Student: The target is a bacterial winged helix-turn-helix transcriptional regulator, with this sequence: MDINTKNKWGDKWGDKILSKSQIKVLAEIRNNPNITISQLAVVCNLGRTTIDRSISKLKEMGYIKRVGANKNGYWEIIK

The starting binder is an antibody Fv: VH: EVQLQQPGPVLVKPGASVRMSCKASGYTSTDSDSNWVKQSHGKSLEWIGIIDLSDGVTKYNQKFKGKATLTVDTSSSTAYMELNSLTSEDSAVYYCTRDDGLLVGLIKMEYWGQGTSVTVSS VL: DVVLTQTPLSLPVNIGDQASISCKSTKSALNSYGFDLLDWYLQKPGQSPQLLIYLADIRYSGVPDRFSGSGSGTDFTLKISRVEAEDLGVYYCFQYLDEWTFGSGTKLEIK

Predicted starting complex, target first:
């Protein structure tokens, strides 16, 4: 049975991996691994709770990890 | 650093075929997709098609069905494009692209080769 | 057929000007999960295209913050808050929800 190419790409892609908020947070962390949670809230234009949940999901899925303290640490990009 | 290697310029006669490779160095993932893009001199970009490097499944721009054939060698993660029945309208630079496979489906054309110039002599 | 119409086709600027480029699609790029499947590319003279913005408004890694994307559905805009010499070239939008296609291109050039 040939794989339907519309199912690989296009309309069905999305929420199965990351939400748009999570993608925005990841993008800003990749751009600035020293970014703080307060800075993330500003640059992403997202509330603190959404930032916290996004970071938790990104850690859970293995994209990032925190090295050091929140104030003096940085983000390690895993994937 | 990911780099995509494409062959250098090719001069061919009308009616011939050409097959070009796209090989990644630096970081290679079988989860990535490879897109192919045509640019005629002084003109805009045209999307040709995409191939999933893990299983060889393809999607083509309707304009290029029958003209272009995308394949992959999964053991080397090398993508290939063959153009057949060449005419002067096929004279262009052809780019291959890759993503790194980490954000599958989010970023389509993250890395670009330098392009292969194909000239079909009249 | 999906057609992406970019305006203007040519945008002459002075260094330091703000630039604004429109991309309008005949069909919505918004997918079922709320993502606009629209990216922006820059092709500098003599170079391969490079990714600037993906999913309408997310800057790719290393892209300066003077670049911003906005819009949803059928209407999208790329803005450059202060043009620099390295920003010159041709800008393309790319839509990949249905018939995957590039926009017509916008050439950013010096007056």
């Amino acid at each position: 049975m040939d794989i339907n190419t519309k199912n690989k790409w296009g309309d069905k892609w999305g929420d199965k991996i990351l939400s748009k908020s999570q993608i925005k947070v990841l993008a800003e962390i990749r751009n600035n691994p020293n970014i703080t949670i307060s800075q993330l809230a500003v640059v992403c234009n997202l509330g603190r709770t959404t930032i916290d949940r996004s970071i938790s999901k990104l850690k859970e899925m293995g994209y990032i990890k925190r090295v050091g303290a929140n104030k003096n640490g940085y983000w390690e990009i895993i994937k | 650093e990911v780099q995509l290697q494409q062959p250098g310029p090719v001069l061919v006669k009308p009616g011939a075929s050409v097959r070009m490779s796209c090989k990644a160095s630096g970081y290679t993932s079988t989860d990535s997709d490879s897109n192919w893009v045509k640019q005629s001199h002084g003109k805009s970009l045209e999307w040709i098609g995409i191939i999933d490097l893990s299983d060889g499944v393809t999607k083509y721009n309707q304009k290029f069905k029958g003209k272009a054939t995308l394949t992959v060698d999964t053991s080397s993660s090398t993508a290939y494009m063959e153009l057949n029945s060449l005419t002067s309208e096929d004279s262009a630079v052809y780019y291959c692209t890759r993503d790194d496979g980490l954000l599958v489906g989010l970023i389509k054309m993250e890395y670009w080769g330098q392009g292969t110039s194909v000239t079909v002599s009249s | 057929d999906v057609v992406l119409t970019q305006t203007p086709l040519s945008l002459p600027v002075n260094i330091g000007d703000q630039a604004s480029i429109s991309c309008k699609s005949t069909k919505s790029a918004l997918n079922s999960y709320g993502f606009d499947l629209l990216d922006w590319y820059l092709q500098k003279p003599g170079q391969s295209p490079q990714l600037l913005i993906y999913l309408a408004d997310i800057r790719y890694s290393g892209v300066p913050d003077r670049f911003s994307g906005s819009g949803s559905g059928t209407d999208f805009t790329l803005k450059i808050s202060r043009v620099e010499a390295e920003d010159l070239g041709v800008y393309y939008c790319f839509q990949y929800l249905d018939e995957w296609t590039f926009g017509s291109g916008t050439k950013l050039e010096i007056k």

How does it sit?

Tutor: The structures and binding effects we discuss are all computed, not measured. Numbering runs sequentially along each chain, and binder residues are marked heavy or light.

Target W9 is surrounded by heavy D33, I50, V57 and K59 and light W100, while heavy D52 and D55 form salt bridges with target K8. Light CDR-L1 lies along the target loop around D11. CDR-L2 meets the helix bearing target K20, I23 and K24, and heavy CDR-H3 reaches target I23, L26 and R30. This design is the current lead as we begin.

Student: What would you anticipate from heavy V57→S and K59→R with light L55→H?

Tutor: A large predicted decline. Heavy V57 and K59 rest against target W9, and light L55 against target I23. The variant has no reliable pose. Putting polar groups on these greasy surfaces may be the trouble, but the three effects cannot be separated.

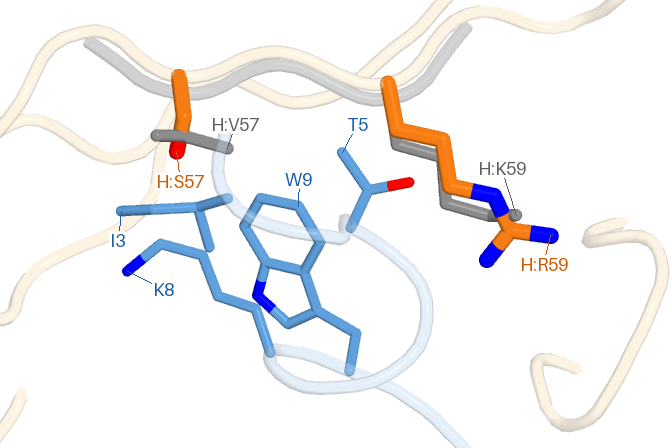
Heavy V57→S and K59→R, laid onto the earlier pose near target K8 and W9, with old side chains gray, new ones orange and target residues blue. Throughout, dashed lines are the polar contacts of just the one model drawn; some don't hold up in repeat predictions, and the text doesn't count them.

Student: Is light Y54→K an upgrade?

Tutor: No, a predicted downgrade. This framework tyrosine only grazes target I23 and A27, yet with lysine the model finds no convincing pose. A positive charge may be unwelcome near a helix already rich in lysine and arginine.

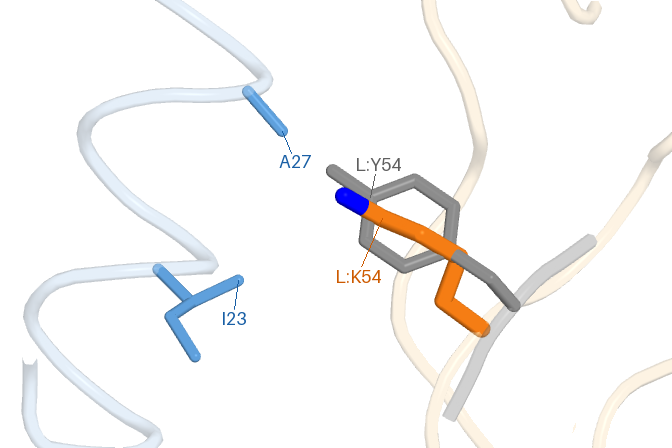
Light Y54→K beside target I23 and A27.

Student: Does binding get worse or better with light Y33→R and I58→E?

Tutor: Much worse, the predictions say. Light Y33 lies against target K12, G14 and D15, and light I58 against target I23 and K24. Both become charged, plausibly spoiling that packing, though no dependable pose emerges to show how.

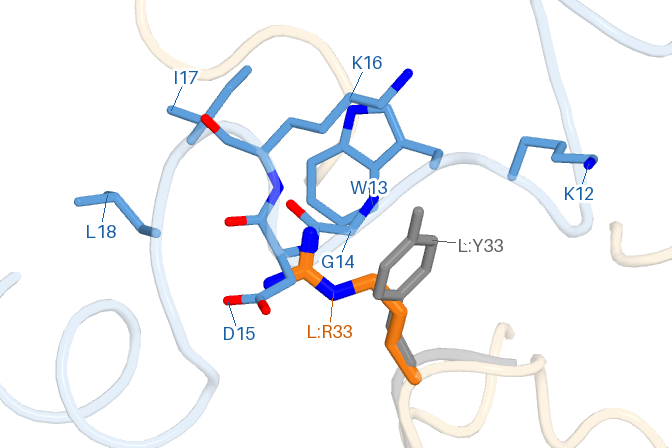
Light Y33→R, laid onto the earlier pose beside the target loop from K12 to L18.

Student: Summarise the consequence of heavy D55→N with light D57→S.

Tutor: Reduced predicted binding. Heavy D55 pairs with target K8, and light D57 with target K20 and K24. Neutral side chains cannot form those salt bridges, which may be why the pose becomes uncertain.

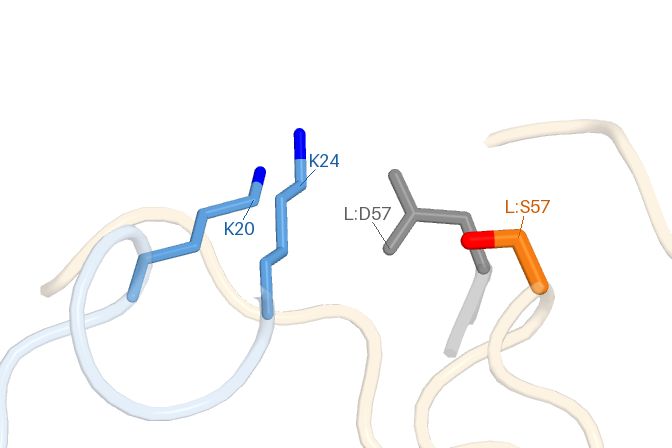
Light D57→S near target K20 and K24.

Student: Is heavy G105→V with light D57→W a neutral change?

Tutor: No, it is predicted to be highly detrimental. The glycine only brushes target W13, while the aspartate holds two target lysines. No trustworthy pose remains. Lost charge pairing or awkward new bulk could be responsible.

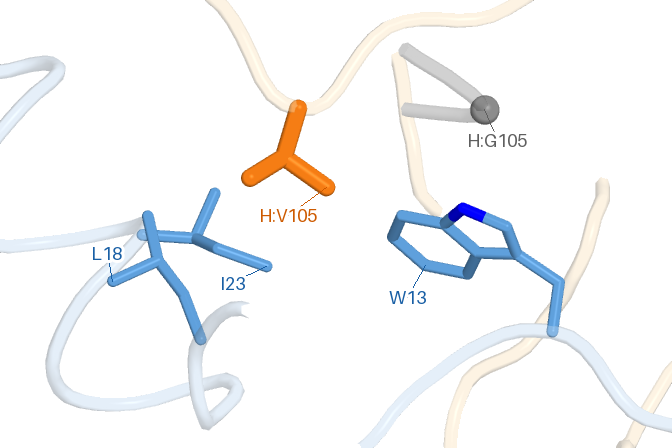
Heavy G105→V, laid onto the earlier pose near target W13, L18 and I23.

Student: Do heavy D52→V, T58→N and K59→T favour binding or disfavour it?

Tutor: Neither, by prediction, so the lead stays. Heavy V52 still contacts target K8 and W9, heavy T59 keeps touching W9, and heavy N58 gives up only faint contacts. Both salt bridges to target K8 vanish, as does heavy V57's packing. The contacts don't explain why that costs so little.

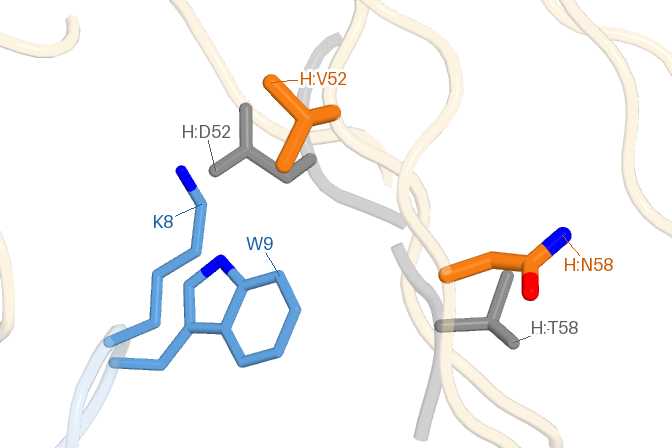
Heavy D52→V and T58→N near target K8 and W9.

Student: What would you expect from heavy D33→E and L103→G with light L55→H?

Tutor: A steep decline in predicted binding, with no settled pose. Heavy D33 hydrogen-bonds to target W9, and a longer acid may misplace that bond. Glycine removes the side chain covering target L26 and R30, and histidine again replaces a leucine against target I23. Any of these could matter.

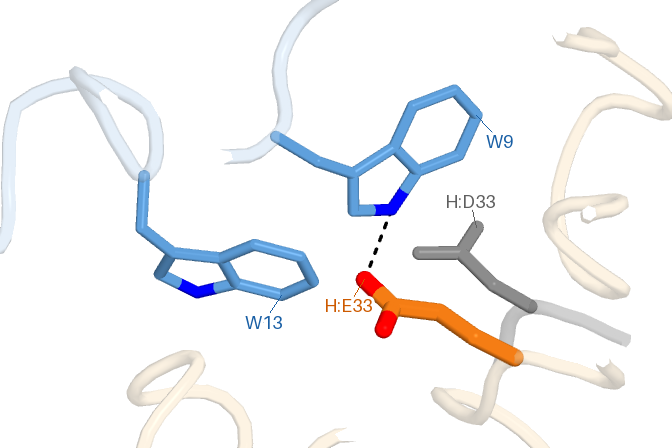
Heavy D33→E beside target W9 and W13.

Student: Is heavy G105→Q with light F35→L an upgrade?

Tutor: Yes, a predicted upgrade, and it becomes the current lead. Heavy Q105 lightly touches target K12 and I17, where glycine skimmed W13. Light F35 spanned target W13, G14, S19, K20 and I23; leucine keeps only K20. Heavy I107 gains target W9, but heavy L106 loses target W13, and heavy K108 nears the like-charged target R30. These mixed changes don't clearly account for the gain.

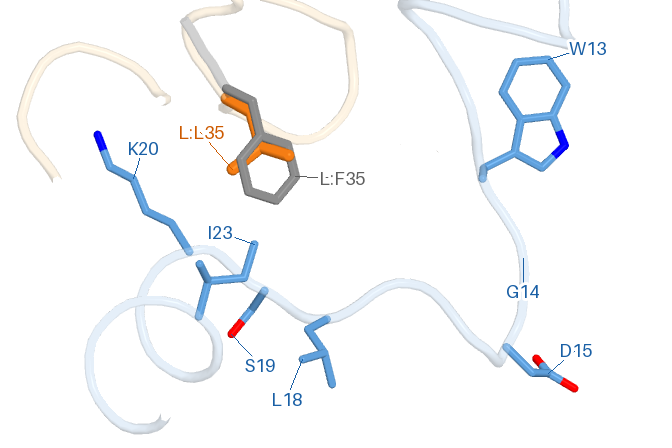
Light F35→L near target W13, G14, S19, K20 and I23.

Student: Does heavy D52→S make binding worse or better?

Tutor: Better, according to the model, and it is carried forward. Serine still sits against target K8 and W9, without the salt bridge. Perhaps a small neutral group fits beside the tryptophan more comfortably than an acid. The earlier valine variant also suggests this charge is dispensable.

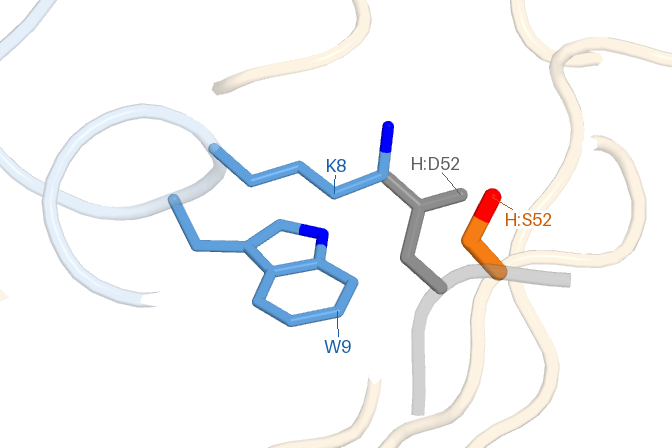
Heavy D52→S beside target K8 and W9.

Student: Sum up the effect of heavy L103→F and I107→H with light L97→F.

Tutor: Enhanced predicted binding, giving a new current lead with a shifted pose. In the preceding lead, heavy L103 touches target Y63, and the other two have no steady contact. Now heavy F103 spreads across target L18, I23, L26 and A27, heavy H107 meets target W9, and light F97 grazes target D11.

Heavy T58's backbone gains a hydrogen bond to target W9 as heavy D33 loses its own. Heavy D100 pairs with target R30, and heavy L102 reaches target L26, though light I58 leaves target I23. Better hydrophobic coverage is a plausible cause, but the credit belongs to the set.

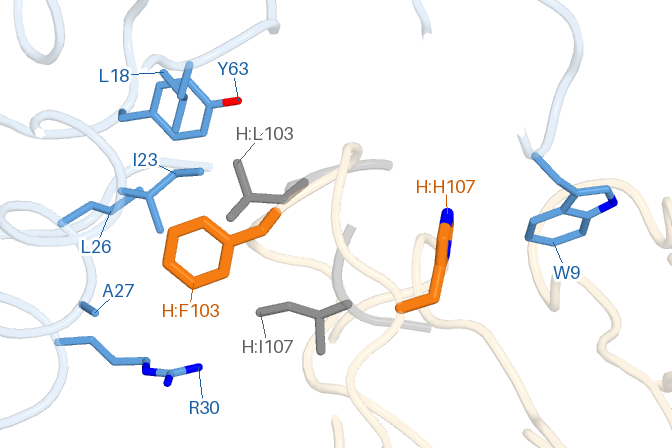
Heavy L103→F and I107→H with target W9, L18, I23, L26 and A27.

Student: Is heavy K59→V with light D57→Q neutral for binding?

Tutor: No, the predicted harm is large. Heavy V59 leaves target W9 and merely brushes I3, while light Q57 keeps a faint touch on target K20 in place of a salt bridge. The pose moves, and new CDR-H3 contacts with target Y63 and W13 apparently fail to compensate. Every variant lacking light D57 has fared worse, though each carries another substitution too.

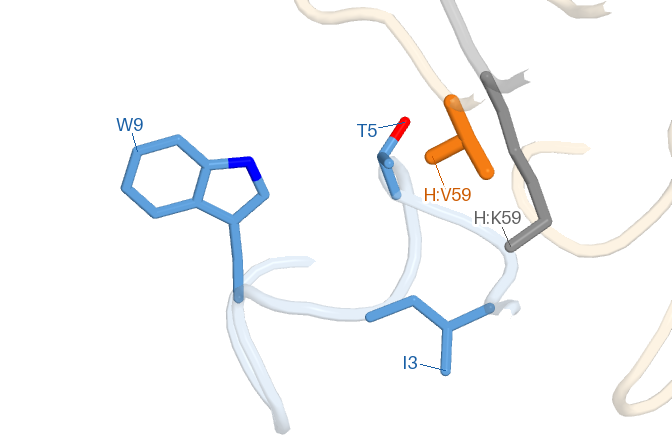
Heavy K59→V near target I3, T5 and W9.

Student: Does heavy I50→L favour binding or disfavour it?

Tutor: It disfavours it in the predictions. Isoleucine packs against target W9, whereas leucine makes no steady contact. Heavy T58's bond to that tryptophan also goes, as does light Y33's contact with target K12, although light F97 gains target N4. The two side chains differ only in branching, so shape seems to matter here.

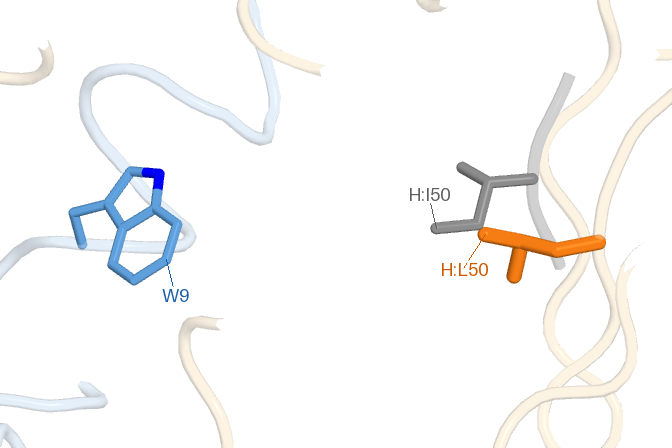
Heavy I50→L beside target W9.

Student: What outcome would you anticipate for heavy H107→F?

Tutor: A sharp predicted decline. Histidine sits against target W9, but phenylalanine finds no stable partner. The pose shifts: heavy D33 regains its bond to W9, while heavy T58 loses its bond, heavy L102 leaves target L26 and heavy F103 leaves target I23. The smaller, polar ring probably suits this spot better.

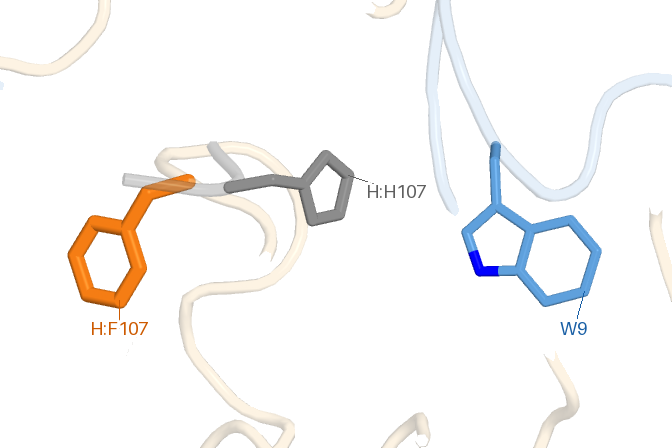
Heavy H107→F near target W9.

Student: Is heavy T58→V with light Y33→L and Y54→R an upgrade?

Tutor: No, a major predicted downgrade, with no credible pose. Light Y33 now covers target D11, K12, W13 and I17 and hydrogen-bonds to the K12 backbone, which leucine's side chain cannot do. Light R54 again puts a positive charge near target I23 and A27. Valine could in principle keep heavy T58's backbone bond to target W9, but no single cause is isolated.

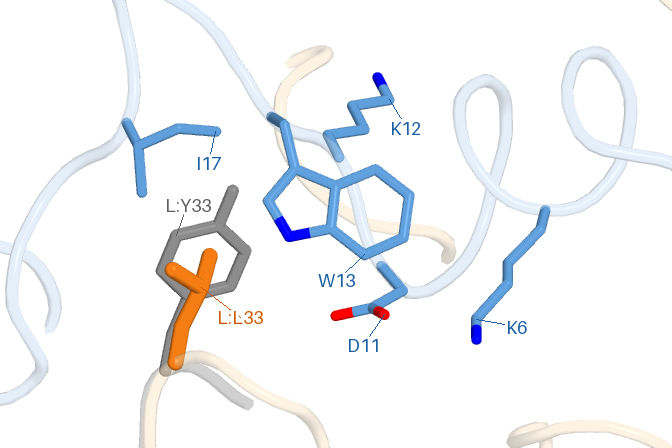
Light Y33→L near target D11, K12, W13 and I17.

Student: Is binding worse or better with heavy S54→L?

Tutor: Most likely neither; the prediction is about the same, and the lead stands. Serine just skims target K8, and leucine has no lasting contact, so this position seems peripheral.

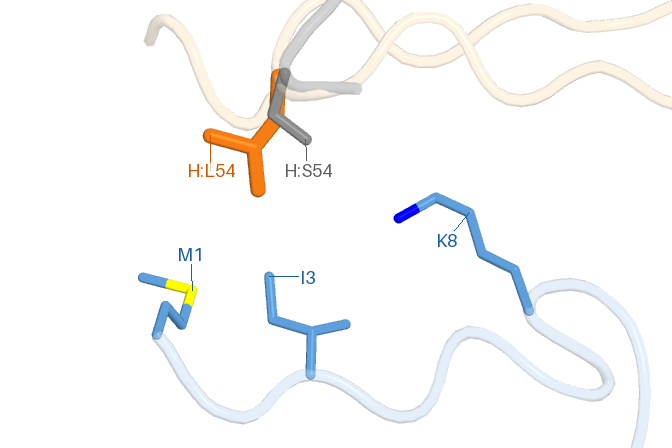
Heavy S54→L near target M1, I3 and K8.

Student: Summarise what heavy L102→P and Q105→P do.

Tutor: Greatly reduced predicted binding. Heavy L102 nestles among target L26, R30, Y63 and I77, all lost with proline. Heavy Q105 contacts target I17 and L18 and hydrogen-bonds to the L18 backbone; proline keeps only the L18 packing. The pose shifts and heavy F103 loses target L18 and I23, suggesting that the prolines distort the loop.

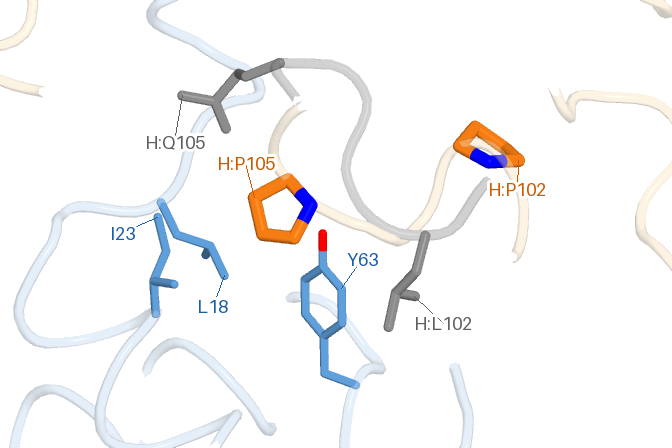
Heavy Q105→P and L102→P near target L18, I23 and Y63, with the old binder laid onto the new pose.

Student: Is heavy V104→P a neutral change?

Tutor: No, it is predicted to be beneficial, and it becomes the current lead. Valine rests on target K16, whereas proline only grazes target Y63, and heavy E110 loses a salt bridge to target R30. The contacts don't explain the gain. Proline may stiffen the loop in a useful shape while sparing its neighbours' side chains.

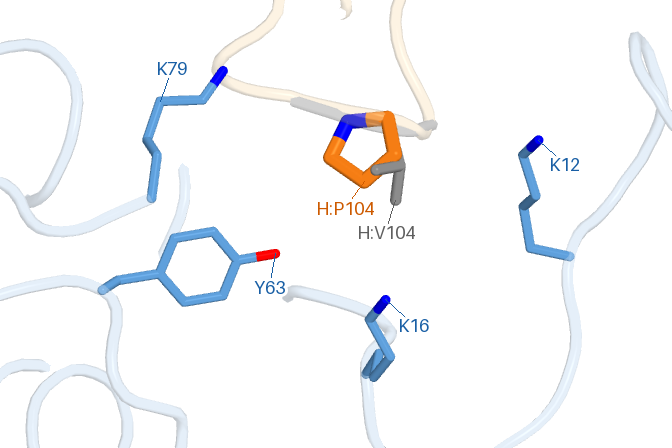
Heavy V104→P near target K16 and Y63.

Student: Which design comes out best overall?

Tutor: That one, with a confidently modelled interface and far better predicted binding than the start. It carries heavy D52→S, L103→F, V104→P, G105→Q and I107→H, with light F35→L and L97→F.

Its sequence is: VH: EVQLQQPGPVLVKPGASVRMSCKASGYTSTDSDSNWVKQSHGKSLEWIGIISLSDGVTKYNQKFKGKATLTVDTSSSTAYMELNSLTSEDSAVYYCTRDDGLFPQLHKMEYWGQGTSVTVSS VL: DVVLTQTPLSLPVNIGDQASISCKSTKSALNSYGLDLLDWYLQKPGQSPQLLIYLADIRYSGVPDRFSGSGSGTDFTLKISRVEAEDLGVYYCFQYFDEWTFGSGTKLEIK

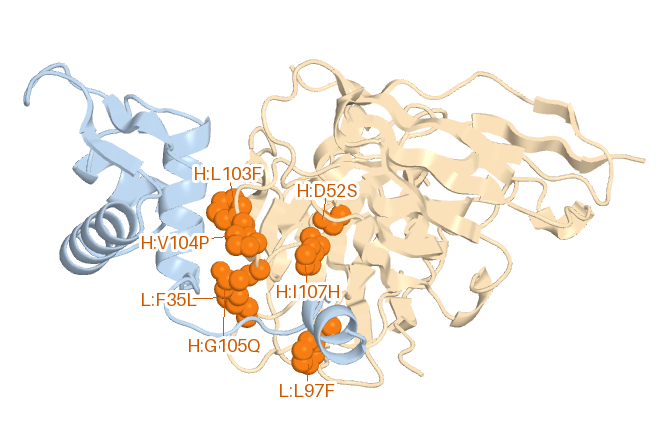
The final complex, with the target pale blue, the binder pale orange and side chains that differ from the start as orange spheres.

Student: What does this target want from a binder?

Tutor: The predictions favour a closely fitted pocket for target W9: isoleucine at heavy 50, small neutral serine at heavy 52 and histidine at heavy 107, alongside heavy D33, V57, K59 and light W100. They favour hydrophobic cover for target I23, L26 and A27, supplied by heavy L102, F103 and L106 and light L35 and L55, with proline at heavy 104.

Around those patches, the best model pairs acids with basic residues: heavy D55 with target K8, heavy D100 with target R30, and light D57 with target K20. Light S32 and Y33 and heavy Q105 hold the target loop from D11 to L18.

The predictions argue against leucine at heavy 50, phenylalanine at heavy 107 and a positive charge at light 54. Less certainly, since those substitutions come in groups, they discourage replacing light Y33, L55 or D57, or putting prolines at heavy 102 and 105.